The target was a barstar (barnase inhibitor) domain-containing protein from Streptomyces.

Target sequence: MPVSARESNLREAGGLGPRSGKCTRDGSQPSVGEATQPTPVFPHLRYGDAVHAALTASGLSPDVMDAGVRTEEQGAQRELFLTVSWLRENPDLQDPVGLDLFWSHLTGWGARIGDDVVLLDVHELATPELLVDAARHLTEHRMARDWLPPFHALWEGAGPLNTALDHFDEQGVTW

Starting binder sequence: RSYFIYIISVDDDGTARVTRLPGHDSSSFVLDPEAVAVDDDDDTVIYIYADADDDDDDDIIDEILDLLRQLLAR

Co-folded model of the target and the binder:
Amino acid sequence: MPVSARESNLREAGGLGPRSGKCTRDGSQPSVGEATQPTPVFPHLRYGDAVHAALTASGLSPDVMDAGVRTEEQGAQRELFLTVSWLRENPDLQDPVGLDLFWSHLTGWGARIGDDVVLLDVHELATPELLVDAARHLTEHRMARDWLPPFHALWEGAGPLNTALDHFDEQGVTW
Amino acid sequence: RSYFIYIISVDDDGTARVTRLPGHDSSSFVLDPEAVAVDDDDDTVIYIYADADDDDDDDIIDEILDLLRQLLAR
Repeated sequence: MPVSARESNLREAGGLGPRSGKCTRDGSQPSVGEATQPTPVFPHLRYGDAVHAALTASGLSPDVMDAGVRTEEQGAQRELFLTVSWLRENPDLQDPVGLDLFWSHLTGWGARIGDDVVLLDVHELATPELLVDAARHLTEHRMARDWLPPFHALWEGAGPLNTALDHFDEQGVTW
Repeated sequence: RSYFIYIISVDDDGTARVTRLPGHDSSSFVLDPEAVAVDDDDDTVIYIYADADDDDDDDIIDEILDLLRQLLAR
């Protein structure tokens, strides 16, 4: 049973309607519970999960996925990051040098092979299919040929994620 | 063989991280959660084992987000 049954229950039965009798969401009535809930601490986690899932389904099973937030020591700016890694022993790699796809909400997508780093020419919320194409290209050609995205498209969740990223940046270093 | 390990860590400098690894039933790739966590004495580390074939992927992500929210709120 997915958690969506509880989402449906919340949307339909209690929090929105007259059932508990507390608040109406539509009116000017304040929703007390909503102030304690809404901002996801890792808004990018589901995006990272979607990218990881697409890579795995394409036959390029990553060894590690990291999703995190770090605070720049010099400034108050927080940085959301993702890293998807194939270690040098991974049998899906032709050469034993390792491959990382990395992402920051500030700088977008990039790749690392051995000591070489390249930024990927895609939107920071690119659809996972583009990351699969990039990873496949890099496992086959490394840096001998530039990767050119075959198309441009956003992840299906990019709208809500972009809103969450804006909220994340507005909060600054709120711990 | 069909499970993932999630390692949730928060260190003193404010870096919070979720690391997703395959389970350890494959001896061809040895990642000990302790070795990957890169912990100092002050870090908080939580390990979650999740069935990789489970239909509940959204449930486990929601649980991880709830734990992160609790850890970061203090």

All structures were computer models, and all effects on binding were predicted by scoring them rather than measured.

The first candidate changed L to R at position 65 and L to F at position 68, both in the binder's second helix. L65 had rested against target F42 and L45, and L68 against F42. The candidate scored below the starting design. It could not be placed reliably on the target, so its contacts were unknown. A charge or a bulkier ring may have suited this hydrophobic patch poorly, but the changes were not tested separately.

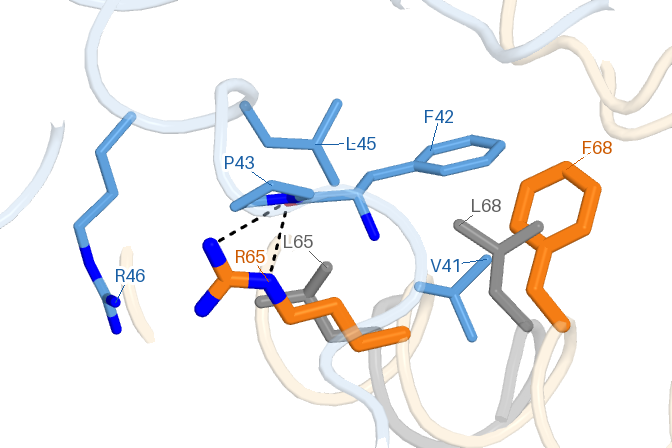
L to R at position 65 and L to F at position 68 near target F42 and L45, with old side chains gray, new ones orange and target residues blue. Each close-up shows one of several predicted models, with close polar atoms joined by dashes; the text goes by what most predictions agree on, which may be fewer bonds.

The next candidate changed V to E at position 18 and L to Q at position 21, in the binder's second strand. V18 had touched target F42 and shared a backbone hydrogen bond with A67, while L21 had lain against target V64. Predicted affinity was much lower, and the binding geometry was uncertain. Both changes made nonpolar contact residues polar, and either could have been responsible.

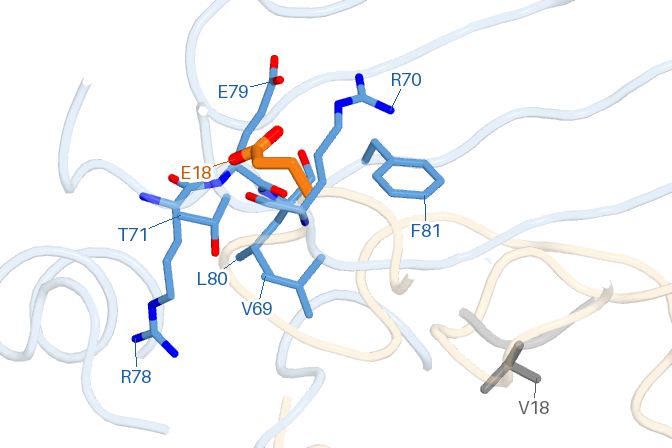
V to E at position 18, overlaid on the earlier pose, with target V69, R70 and F81.

Further along that strand, a candidate changed P to L at position 22, where the proline had only grazed target D63. The modelled interaction was essentially unchanged. L22 formed a backbone hydrogen bond with D63, and binder R20 gained a hydrogen bond to target H52. Removing proline frees a backbone NH for strand pairing, but that brought no evident benefit here.

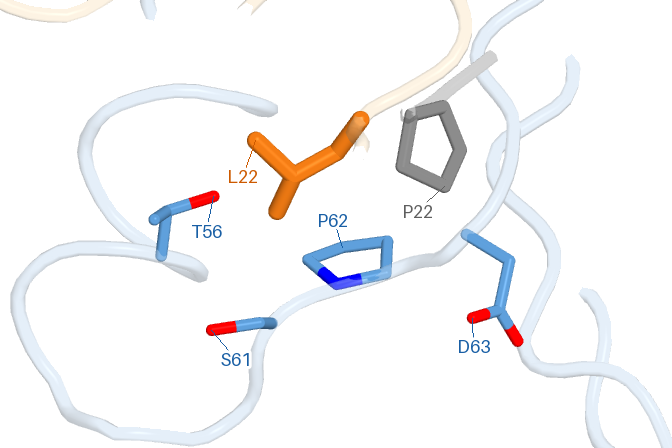
P to L at position 22, beside target S61, P62 and D63.

Another candidate combined G to A at position 14 with D to E at position 59. G14, in the second strand, had lightly touched target V69, and D59, in the second helix, had made no consistent contact. It scored level with the starting design. A14 brushed target V69, R70 and T71, while E59 remained unengaged, so these conservative changes apparently added little.

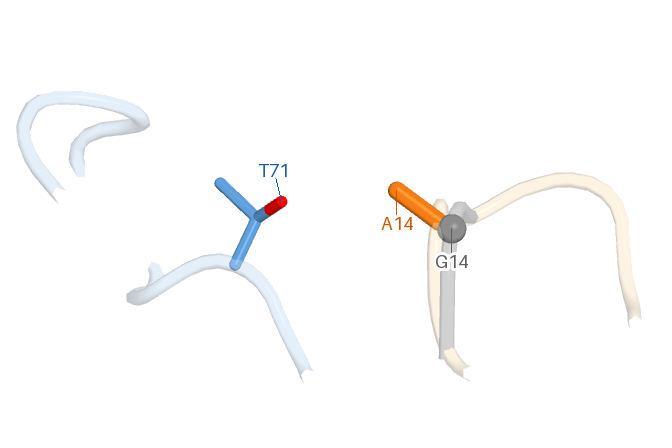
G to A at position 14, near target T71.

The changes T to H at position 19 and L to M at position 72 came next. On the strand, T19 had lain against target D66 and hydrogen-bonded to it; on the helix, L72 had contacted target V41. The modelled interaction got weaker, and no dependable arrangement of the complex emerged. Losing the threonine hydroxyl was one possible cause, though the methionine could also have contributed.

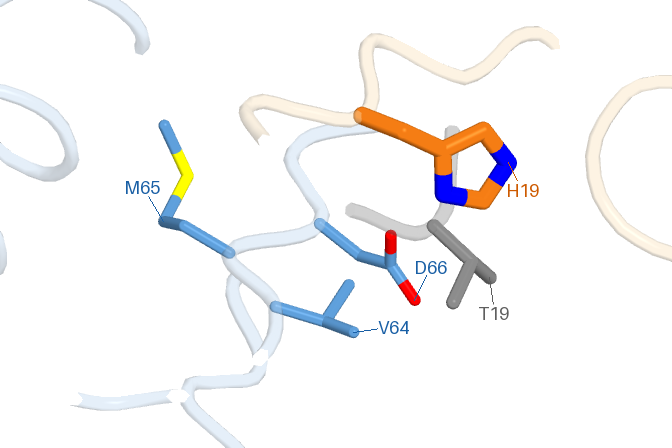
T to H at position 19, with target V64, M65 and D66.

A candidate then changed I to R at position 64 and L to Y at position 72, both in the second helix. I64 had been in slight contact with target L45, and L72 had met V41. Predicted affinity was lower, again without a trustworthy placement. Larger, more polar side chains may have fitted this nonpolar surface badly, but neither change could be singled out.

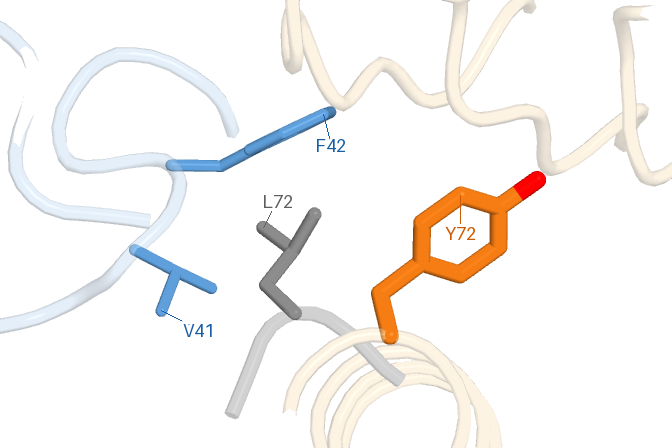
L to Y at position 72, overlaid on the earlier pose, with target V41 and F42.

The next change, in the same helix, was D to R at position 57, where the aspartate had made no lasting target contact. This candidate scored above the starting design and became the best design so far. R57 formed a salt bridge with target D49 and lay against L45, although it also approached the positive R46. The binder shifted: its R17 and V18 gained contacts, while its L21 and I61 lost some. Replacing a negative charge with a long, positive side chain within reach of D49 probably explained the gain.

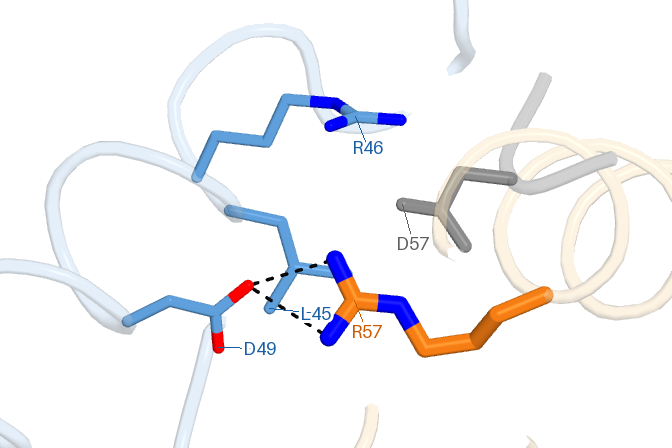
D to R at position 57, with the old binder overlaid on the new pose, near target L45, R46 and D49.

With R57 retained, a candidate changed D to L at position 56, a loop residue that had not engaged the target. Predicted affinity stayed about the same, and the change was not kept. L56 also found no steady partner, which probably explained the indifference. The binder moved, bringing its L21 against target V64 and its L72 against W175, while its D62 left V41.

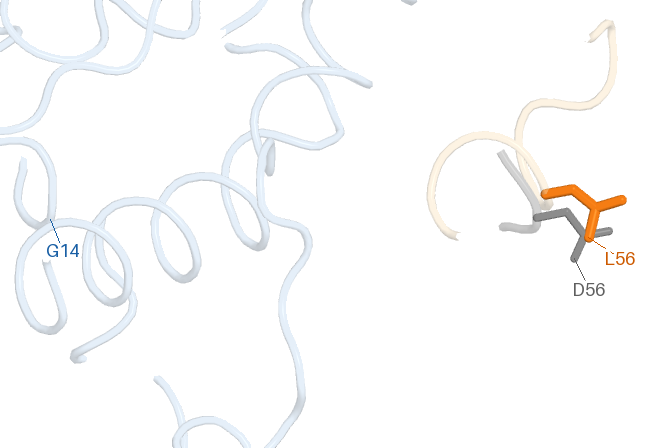
D to L at position 56, with the target's G14.

Another candidate changed G to V at position 14, where the glycine had skimmed target V69 and W175. It scored below the best design so far. V14 reached target F81, but the binder was repositioned and its T15 and R17 lost that ring. T15 also traded target R70 for V69 and W175. Since alanine had been tolerated in an earlier background, the larger, branched valine may have crowded this end of the strand.

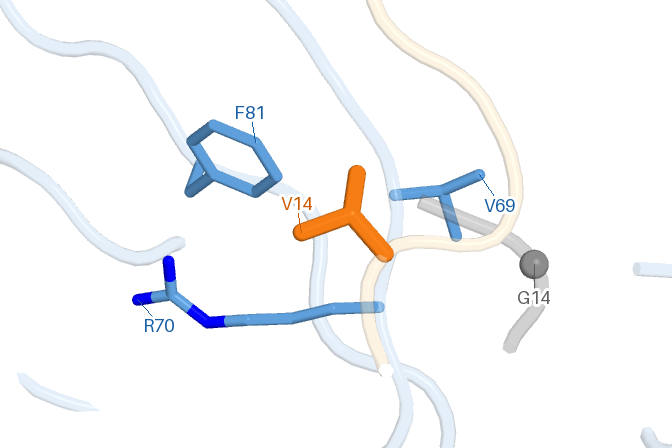
G to V at position 14, with the old binder overlaid on the new pose, near target V69, R70 and F81.

The following candidate changed P to R at position 22, where the proline now rested against target D63. The modelled interaction got stronger, making this the best design so far. R22 formed a backbone hydrogen bond and a salt bridge with D63, and hydrogen-bonded to the backbone of target S61 and P62. As the binder resettled, its L21 regained target V64 and its V18 lost L45 and A67. Leucine had earlier made the backbone bond to D63 without benefit, so the arginine side chain was the likelier source of the gain.

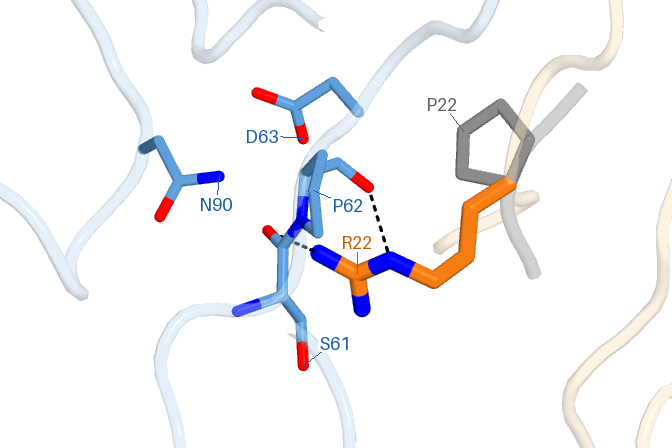
P to R at position 22, with target S61, P62 and D63.

On the design carrying R57 and R22, a candidate changed L to I at position 21 and D to F at position 62. L21 had contacted target V64, and D62, in the second helix, had formed a salt bridge with target R46. Predicted affinity was far lower. I21 still met V64, whereas F62 lay against V41 and offered R46 no charge partner. Binder I61 also lost target L45 and R46, and new contacts with W175 evidently did not compensate. The missing salt bridge was the more plausible cause, although it was not isolated.

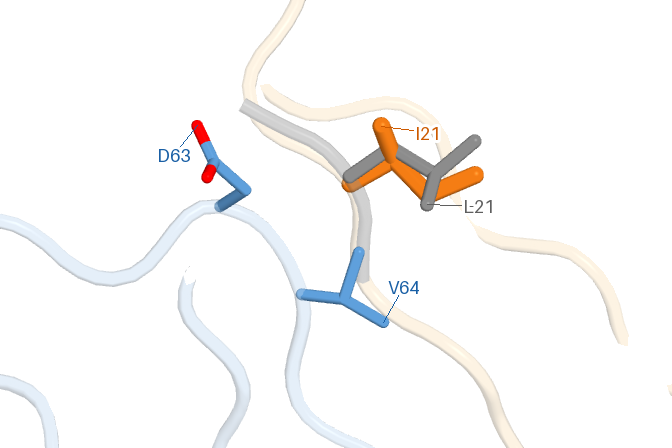
L to I at position 21, beside target D63 and V64.

A single change followed, I to T at position 61, where the isoleucine had sat against target L45, R46 and D49. The modelled interaction got weaker. T61 still touched L45 and R46 and hydrogen-bonded to D49, but binder R57 lost its salt bridge with D49, and binder L65 lost target F42. The smaller, polar residue probably filled the site less well and may have competed with R57.

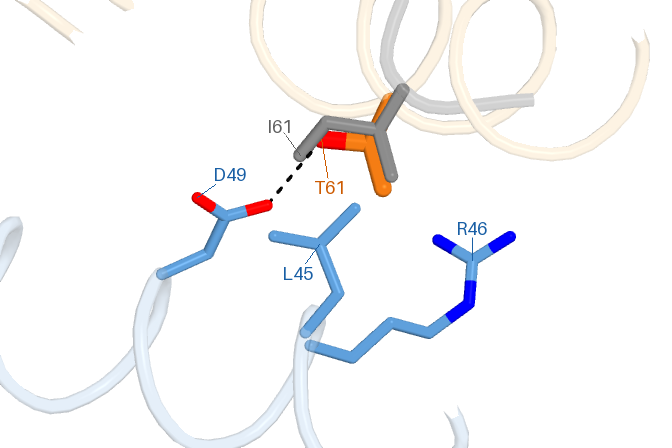
I to T at position 61, with target L45, R46 and D49.

The next candidate changed S to K at position 9 and R to M at position 20. S9, in the first strand, had had no regular target contact. R20 had formed a salt bridge with target D49 and met M65 through both packing and a backbone hydrogen bond. Predicted affinity was higher, and this became the best design so far. K9 stayed clear of the interface, while M20 kept the backbone bond and nestled against target H52 and M65. Binder R57 gained a hydrogen bond to H52, and binder V30 and I64 reached target D63 and L45, respectively. With R57 already serving D49, nonpolar packing may have been more useful at position 20, though a contribution from K9 could not be excluded.

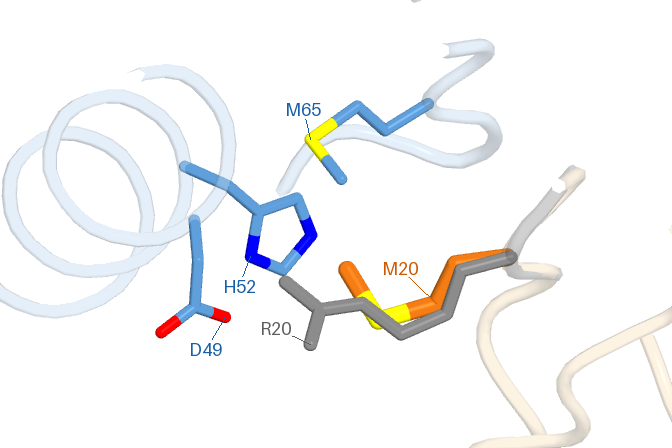
R to M at position 20, with target D49, H52 and M65.

With K9 and M20 carried forward, a candidate changed I to R at position 61, where the isoleucine still contacted target L45, R46 and D49. It scored far below the best design so far. R61 made a salt bridge with D49 but placed its charge close to R46. The binder shifted, and its R22 and V30 lost their salt bridge and packing, respectively, with target D63. Together with the threonine result, this suggested that the site preferred a nonpolar side chain, with repulsion perhaps adding to arginine's cost.

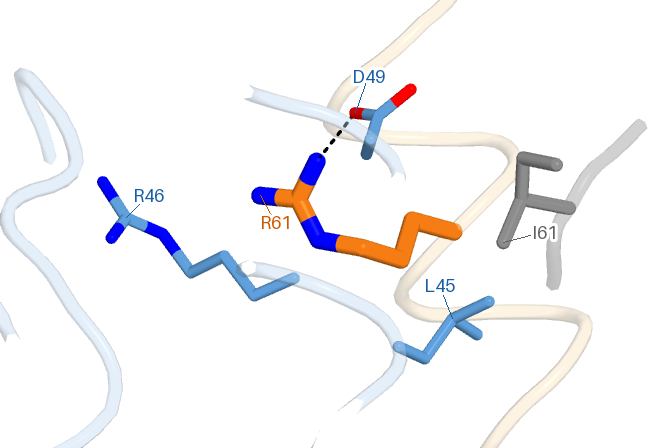
I to R at position 61, with target L45, R46 and D49.

A further candidate changed D to N at position 13 and T to N at position 15. D13, in the loop before the second strand, had made no stable contact, and T15 had only brushed target V69. The modelled interaction got stronger, and both changes were kept. N15 hydrogen-bonded to the backbone of target T71, which N13 touched lightly. The binder moved, and its R22 lost the hydrogen bond to target P62. The new amide bond may have secured this end of the strand, but removing the charge at position 13 could also have helped.

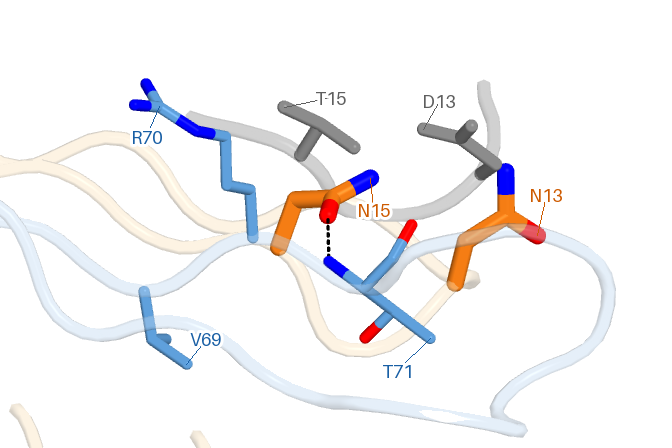
D to N at position 13 and T to N at position 15, near target V69, R70 and T71.

That candidate was the best overall. It carried K9, N13, N15, M20, R22 and R57, had a confidently modelled interface, and scored far above the starting design.

Final binder sequence: RSYFIYIIKVDDNGNARVTMLRGHDSSSFVLDPEAVAVDDDDDTVIYIYADADDDDRDDIIDEILDLLRQLLAR

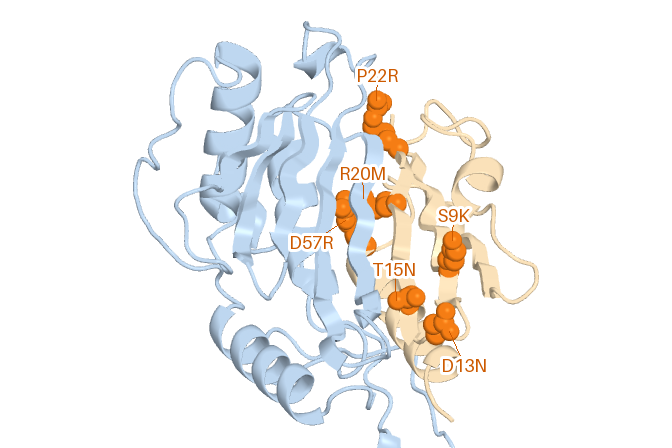
The whole final complex, with the target pale blue, the binder pale orange and side chains that differ from the start as orange spheres.

The predictions favored a binder strand paired with the target strand from D63 to V69, through the backbone of binder positions 16, 18, 20 and 22. The favored side chains were nonpolar at 18, 20 and 21, facing target F42, H52, M65 and V64, with threonine at 19 for D66, arginine at 22 for D63 and asparagine at 15 for the T71 backbone. On the binder helix, they favored aliphatic residues at 61, 64, 65, 68 and 72 over target L45, F42, V41 and W175, flanked by arginine at 57 for D49 and aspartates at 58 and 62 for R46. They disfavored polar or charged residues at 61 and valine at 14. On the less certain evidence of paired changes, they also argued against adding polarity or bulk to the hydrophobic contacts and against removing the acid at 62.